# Substitutions in a minibinder against biphenyl 2,3-dioxygenase

The site on this alphaproteobacterial biphenyl 2,3-dioxygenase poses a problem of mixed chemistry. Its strands present nonpolar side chains, while the neighbouring loops and helices add acidic groups. A binder has to cover the greasy surface without stranding polar atoms away from water. All structures here are computed rather than measured, as are the binding changes, which follow how a structure prediction model rates each variant's interface.

Target sequence: MSLGHGDLSKASLLSPEELEQSVVITDPSLPDNPMIFISEEFEKQTGYSPEESLGKNCRFLQGPETDPLAIEVIRKALSEKDELTIDILNYAKNGAKFWNRLRIRPLYSDSGEVLFFAGAQNPISKESVRPNSIKRISD

Starting binder sequence: LKALYEKNKAEMPTGLTPEEKRAEFNKVNLEMYKELMREMAATSSGEGQAELVAEFFMLFYRYRDILFQ

Co-folded model of the target and the binder:
Amino acid sequence: MSLGHGDLSKASLLSPEELEQSVVITDPSLPDNPMIFISEEFEKQTGYSPEESLGKNCRFLQGPETDPLAIEVIRKALSEKDELTIDILNYAKNGAKFWNRLRIRPLYSDSGEVLFFAGAQNPISKESVRPNSIKRISD
Amino acid sequence: LKALYEKNKAEMPTGLTPEEKRAEFNKVNLEMYKELMREMAATSSGEGQAELVAEFFMLFYRYRDILFQ
């Protein structure tokens, strides 16, 4: 019998607005932080089905021109359980490149433990890629 | 959604290696995701859909906790 709640806090719930956007949820308690949920918009945006996406880390959206420093910044933020906004180059299933303004936030239990991460994908034009997204890349 | 969780919990295999636990988890994840999406399609309000997704996360968290410990 549970003595307390390890439930997801209400402040961490995905809003209806978030669910209409390209969003994924990952589980950092599992090896390699796999996706456990994808929104319908994520499937439309990337071309990858739930069968192709669930159980995998989002890195499969990366490709030859993706900046490895951006990848490292993401890894560090996940390790430190920090929020992050970063511009990263992703590849759709058909090979089309798109710039993604990725927003990552931890999803907390009522006790303050990180249970999941939410990653919201916002496609942007190449001209919109900002230097401040790059500033979060440190050694 | 809850009924599927209870079925999967009741049918949970034992004695699995770590790799087998991950495979079992991935199988159940996909099953429950499909049920979630079916229920969301029957729900027209964004608030109702958000509640279904929250339920999915909590059921999945509990399933994971049992399977891996």

The 69-residue binder meets the target through its second and third helices. Each candidate is made from the running best, initially the starting design, and compared with it. All substitutions are in the binder.

## 1. A50Q

Binder A50, in helix 3, rests against target P16. With glutamine there, predicted affinity is essentially unchanged, and the starting design is kept. The longer side chain reaches target L13 and L14 and hydrogen bonds to the L14 backbone, apparently trading one modest interaction for another.

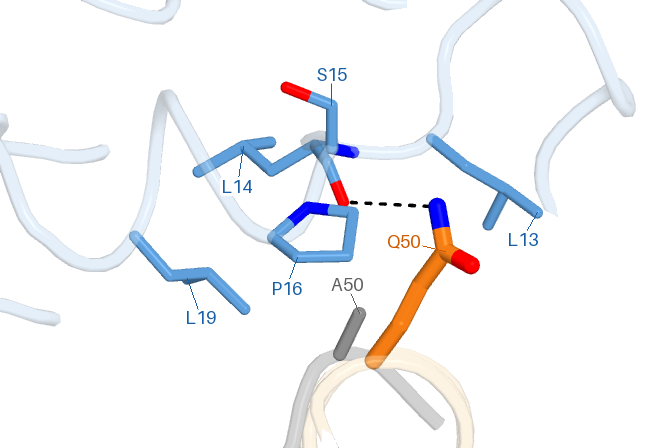
A50Q beside target L13, L14 and P16, with the old side chain in gray, the new one in orange and target residues in blue. Each close-up shows one of several predicted models, with close polar atoms joined by dashes; the discussion ignores those that don't recur across predictions.

## 2. Y33D/R64K

Binder Y33, in helix 2, contacts target F37, I38, P50 and L54 and hydrogen bonds to the I38 backbone. Binder R64, in helix 3, meets target L30, forms a salt bridge with D27 and hydrogen bonds to S29. Predicted affinity falls sharply, and no reliable binding pose emerges. Replacing an aromatic ring with a carboxylate in nonpolar surroundings is a plausible cause, although the substitutions are not separated.

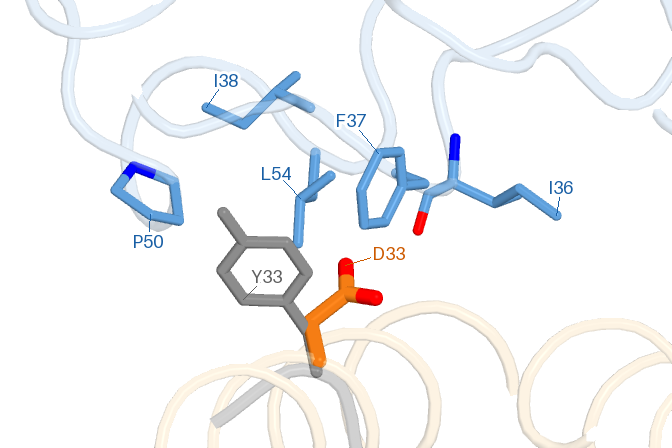
Y33D laid onto the earlier design's pose, near target F37, I38, P50 and L54.

## 3. M58H/Y61K

In helix 3, binder M58 lies against target D7 and L8, and binder Y61 against target L115 and F116. The candidate outperforms the start in silico and becomes the running best. Histidine keeps methionine's partners, while lysine retains target L115 and hydrogen bonds to the backbone of target H5. Binder F57 also gains target I36. Polar side chains may suit this edge of the site, but neither substitution can be credited alone.

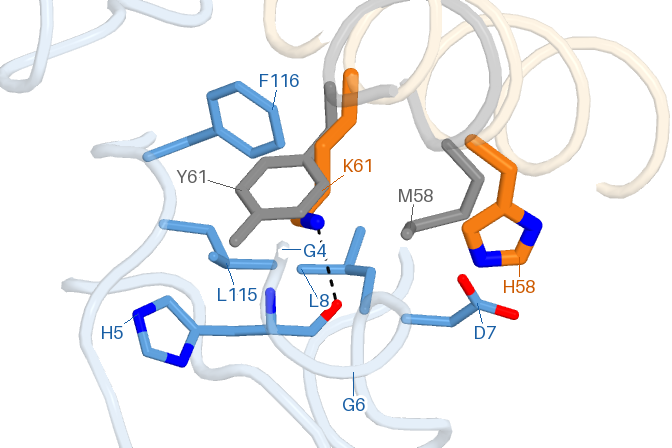
M58H/Y61K with target H5, D7, L8, L115 and F116.

## 4. A50R/D65N

Binder A50 touches target P16, whereas binder D65, further along helix 3, has no stable partner. The pair is predicted to impair binding and is dropped. Arginine still meets target P16, and asparagine makes no lasting contact. Binder V53 loses target F37, but that also happens without penalty in candidate 1, so the contacts leave the decline unexplained.

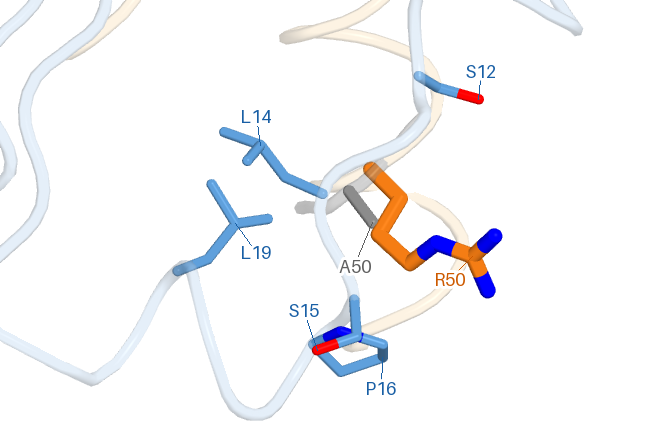
A50R near target L14, P16 and L19.

## 5. V53E/F68D

Binder V53 sits against target L19 and F37, and binder F68, at the end of helix 3, covers target L30. This candidate is far inferior by the score and cannot be placed with confidence. Both substitutions bring negative charge to nonpolar contacts, where shedding water is probably costly, and either could be responsible.

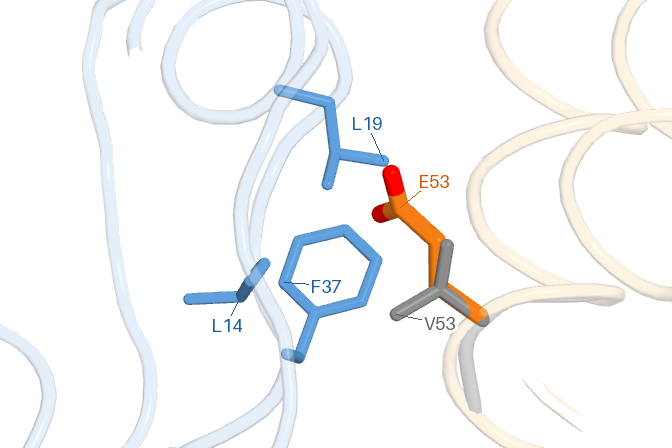
V53E superimposed on the earlier design's pose, with target L14, L19 and F37.

## 6. F57L

In the running best, binder F57 extends from helix 3 to target L8, I25, I36, F37 and F116. Predicted affinity rises with leucine, which is carried forward. The new residue touches only target I25 and F116, and binder A50 loses target P16. A smaller aliphatic group may fit the strand surface more comfortably, although the reduced contacts do not themselves explain the gain.

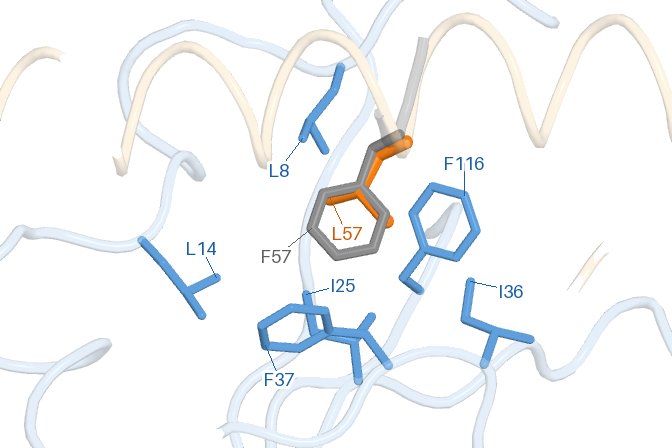
F57L among target L8, I25, I36, F37 and F116.

## 7. F25P/A54L

Binder F25, in helix 2, leans on target L30, while binder A54, in helix 3, only grazes target L13. The combination is predicted to diminish binding severely, leaving no dependable pose. Proline may disrupt helix 2, leucine may crowd the target loop, or both effects may operate.

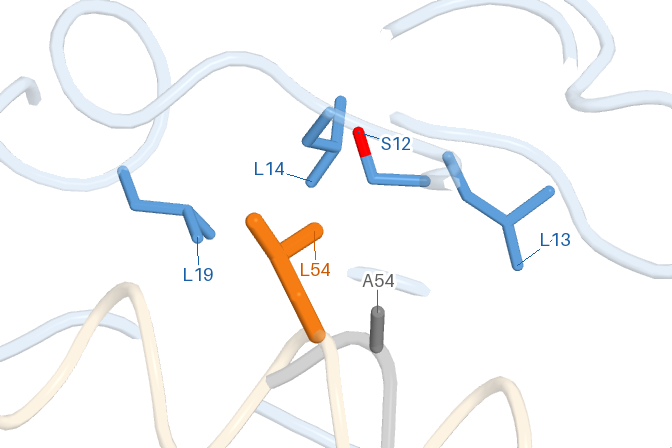
A54L beside target S12, L13, L14 and L19.

## 8. R22I/H58M

Binder R22, in helix 2, now makes only marginal contact with target P31, and binder H58 hydrogen bonds to target D7. The candidate scores about level with the running best, which stands. Isoleucine remains at the fringe of target P31, while methionine lies against target D7 and L8, perhaps offsetting the lost hydrogen bond.

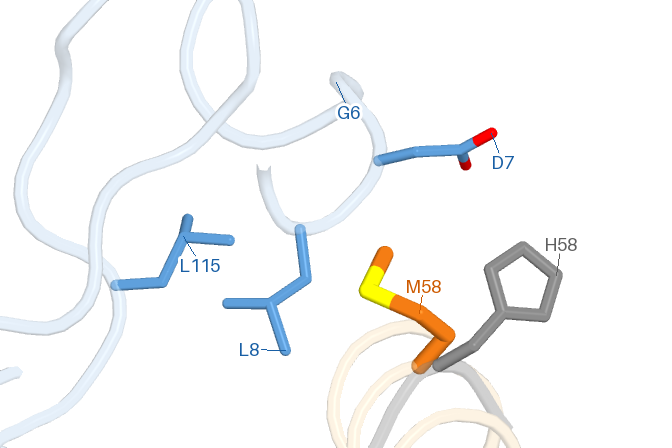
H58M with target G6, D7, L8 and L115.

## 9. E24Q/H58M

Binder E24, in helix 2, has no persistent target contact, and binder H58 has its hydrogen bond to target D7. Predicted affinity holds steady, and neither substitution is retained. Glutamine stays unengaged, methionine reaches target D7, L8 and L115, and binder F25 and L57 both gain target I36. Additional contacts evidently need not bring a predicted advantage.

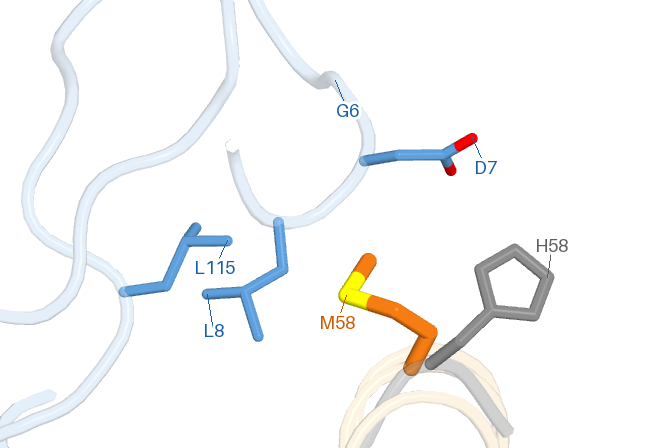
H58M shown against target D7, L8 and L115.

## 10. R22I

Binder R22, which just brushes target P31, is here replaced alone. The result is comparable in silico, so arginine stays. Isoleucine settles against target P31, but this peripheral contact seems to contribute little. Read with candidate 8, this suggests that H58M is also roughly neutral in this background.

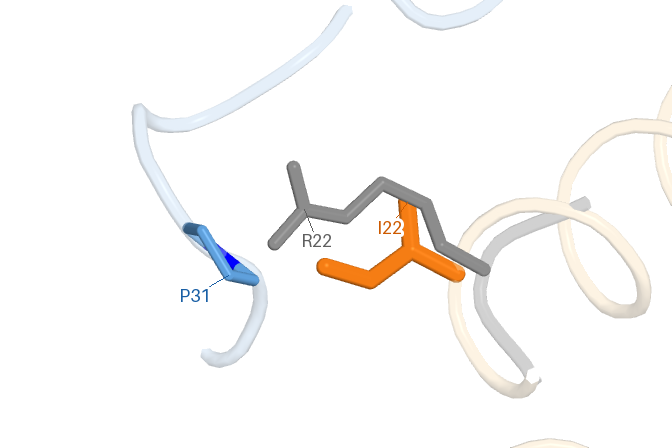
R22I next to target P31.

## 11. L57K/R64E

Binder L57 contacts target I25 and F116, while binder R64 pairs with target D27, hydrogen bonds to S29 and touches L30. The candidate underperforms by a wide margin in silico, and its placement is uncertain. Burying lysine among nonpolar groups and setting glutamate beside target D27 are both plausible liabilities that this pairing cannot distinguish.

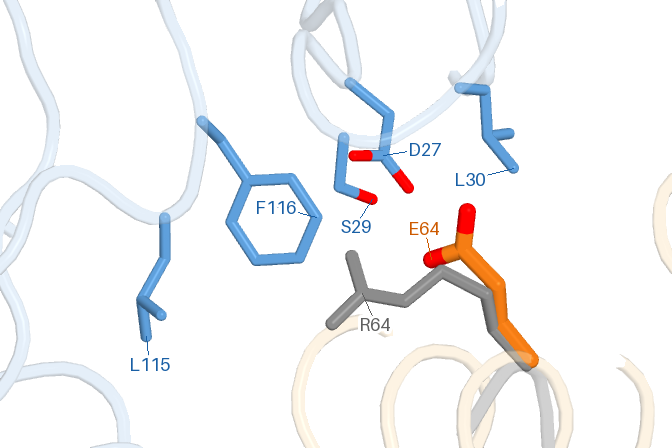
R64E laid onto the earlier design's pose, near target D27, S29 and L30.

## 12. M37H

Binder M37, in helix 2, lies along target E40. Predicted affinity falls with histidine, and methionine is kept. The ring instead contacts target F37 and hydrogen bonds to the backbone of target I38. That bond apparently fails to make up for the fit of the flexible methionine.

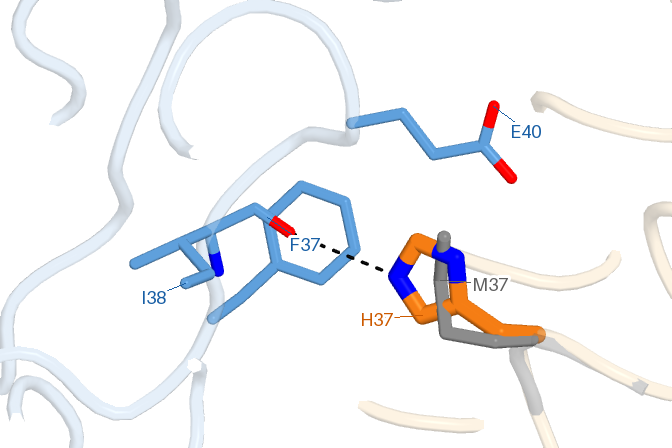
M37H with target F37, I38 and E40.

## 13. L57D/F60M

On successive turns of helix 3, binder L57 meets target I25 and F116, and binder F60 meets target I36 and F116. The substitutions are predicted to impair binding greatly, and no trustworthy pose results. As in candidate 11, a charge at position 57 faces nonpolar strand residues. This shared feature is a likely cause, though neither candidate isolates it.

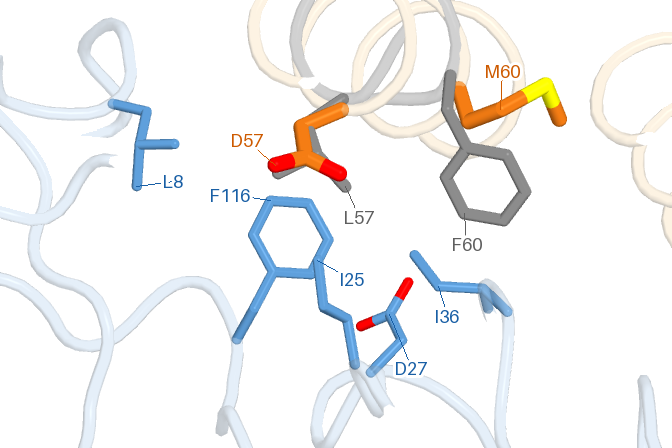
L57D/F60M overlaid on the earlier design's pose, with target I25, I36 and F116.

## 14. R22Y

Tyrosine replaces binder R22 at its glancing contact with target P31. Predicted binding is much the same, and the running best is unchanged. The ring rests on target P31, yet charged, branched and aromatic residues all fare alike here, suggesting a permissive position.

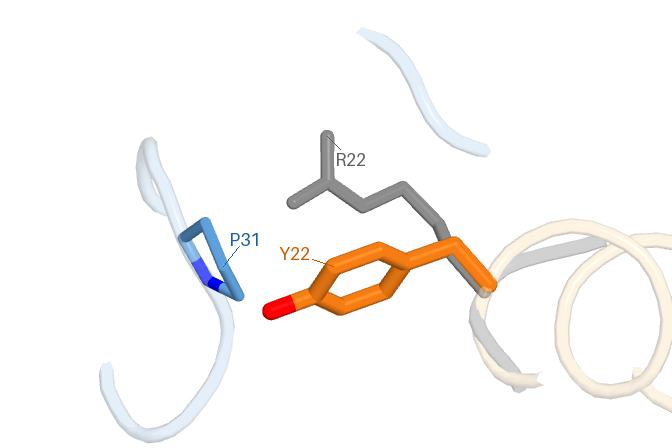
R22Y beside target P31.

## 15. F60W

Binder F60, against target I36 and F116, is exchanged for a larger aromatic residue. The candidate is on a par by the score and is not adopted. Tryptophan preserves both contacts and hydrogen bonds to target D27, while binder F25 gains target P34 and binder R64 fits against target S29. These additions yield no clear benefit, for reasons the contacts do not reveal.

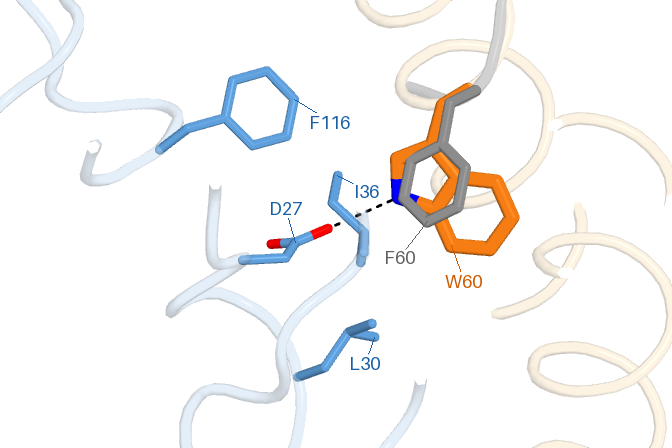
F60W among target D27, L30, I36 and F116.

## 16. R64A

Alanine truncates binder R64, which engages target D27, S29 and L30. Predicted affinity scarcely moves, and arginine is retained. Alanine has no stable partner, but binder K61 leaves target L115 to take over the salt bridge with target D27 and the hydrogen bond to S29. Binder E47 also meets target P16. Compensation by the nearby lysine may explain the tolerance.

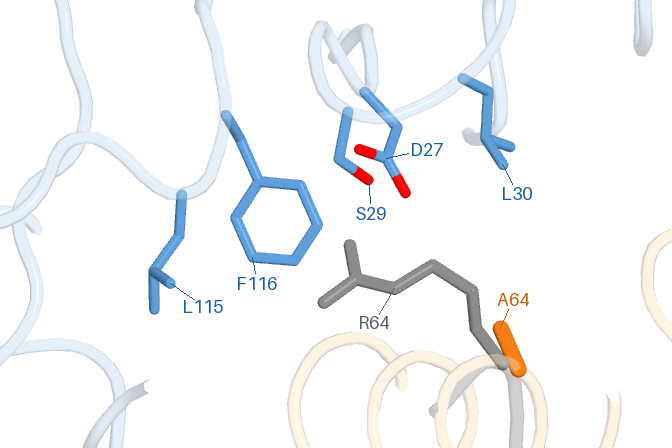
R64A near target D27, S29, L30 and L115.

## 17. F60N/K61Y

Binder F60 contacts target I36 and F116, and its neighbour K61 touches target L115. This candidate roughly matches the running best in silico and does not replace it. Asparagine only skims target D27 and I36, while tyrosine meets target H5 and L115. Binder F25 and F56 gain target I36 and F37, respectively, and binder H58 bonds to the target L8 backbone, although binder R64 sits less closely against target D27. The gains may balance the loss of phenylalanine.

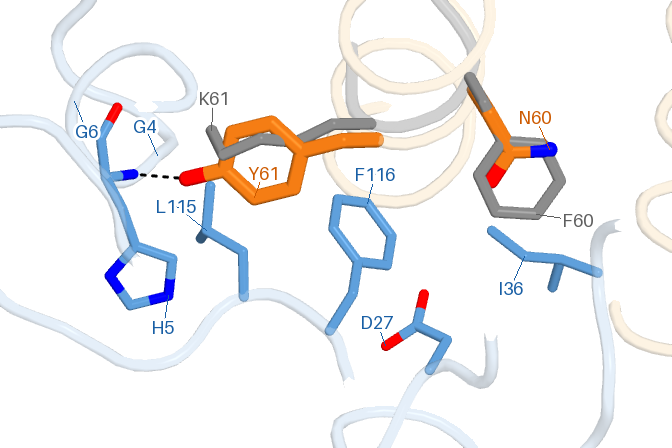
F60N/K61Y with target H5, D27, I36, L115 and F116.

## 18. H58M/F60M

Binder H58 hydrogen bonds to target D7, and binder F60 lies over target I36 and F116. Together, the methionines are predicted to boost binding, giving a new running best. Binder M58 contacts target D7, L8 and L115, whereas binder M60 has no lasting partner. Binder F25 gains target I36, binder F56 gains target I36 and F37, and binder R64 loses its hydrogen bond to target S29. Removing the ring may let neighbouring residues settle closer, but F60M is never tested alone, so the gain belongs to the pair.

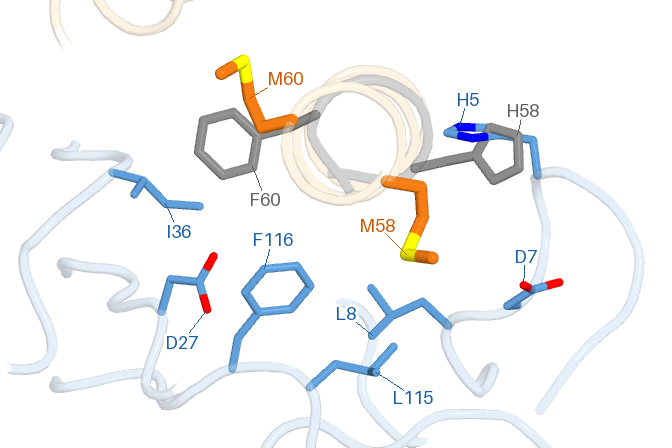
H58M/F60M with target D7, L8, I36, L115 and F116.

## The overall best design

Candidate 18 is the overall best and is far superior to the start by the score, with a confidently modelled interface. It carries F57L/F60M/Y61K, position 58 having returned to methionine.

Final binder sequence: LKALYEKNKAEMPTGLTPEEKRAEFNKVNLEMYKELMREMAATSSGEGQAELVAEFLMLMKRYRDILFQ

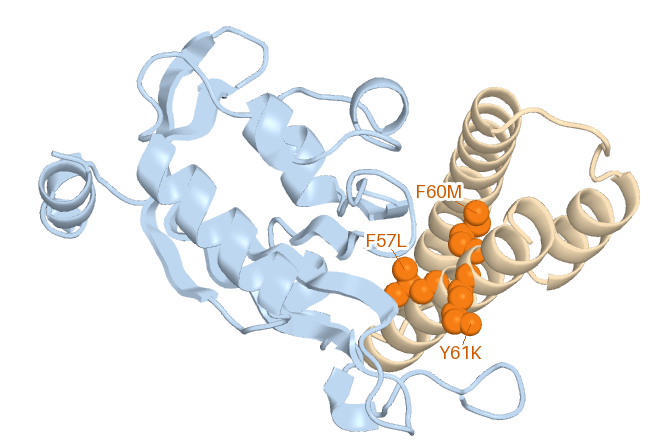
The final complex, with the target in pale blue, the binder in pale orange and side chains that differ from the start as orange spheres.

## What the predictions favor

The predictions favor a nonpolar binder face over target I25, I36, F37 and F116, supplied by binder F25, Y33, L36, V53, F56 and L57. Single substitutions support leucine over phenylalanine at binder position 57 and methionine over histidine at 37. Binder N29 and Y33 add hydrogen bonds to the target backbone, and binder K34 pairs with target E51, although these bonds are not tested individually.

Methionines at binder positions 58 and 60, with lysine at 61, form the best combination examined, but these positions tolerate varied chemistry, as does 22. Binder R64 appears dispensable when K61 can reach target D27 instead.

The predictions argue against charge at the nonpolar contacts made by binder positions 33, 53, 57 and 68, an acid facing target D27, and proline at 25 combined with bulk at 54. Each of these cautions rests on paired substitutions. Overall, well-fitted nonpolar side chains appear to count for more than added bulk or extra hydrogen bonds.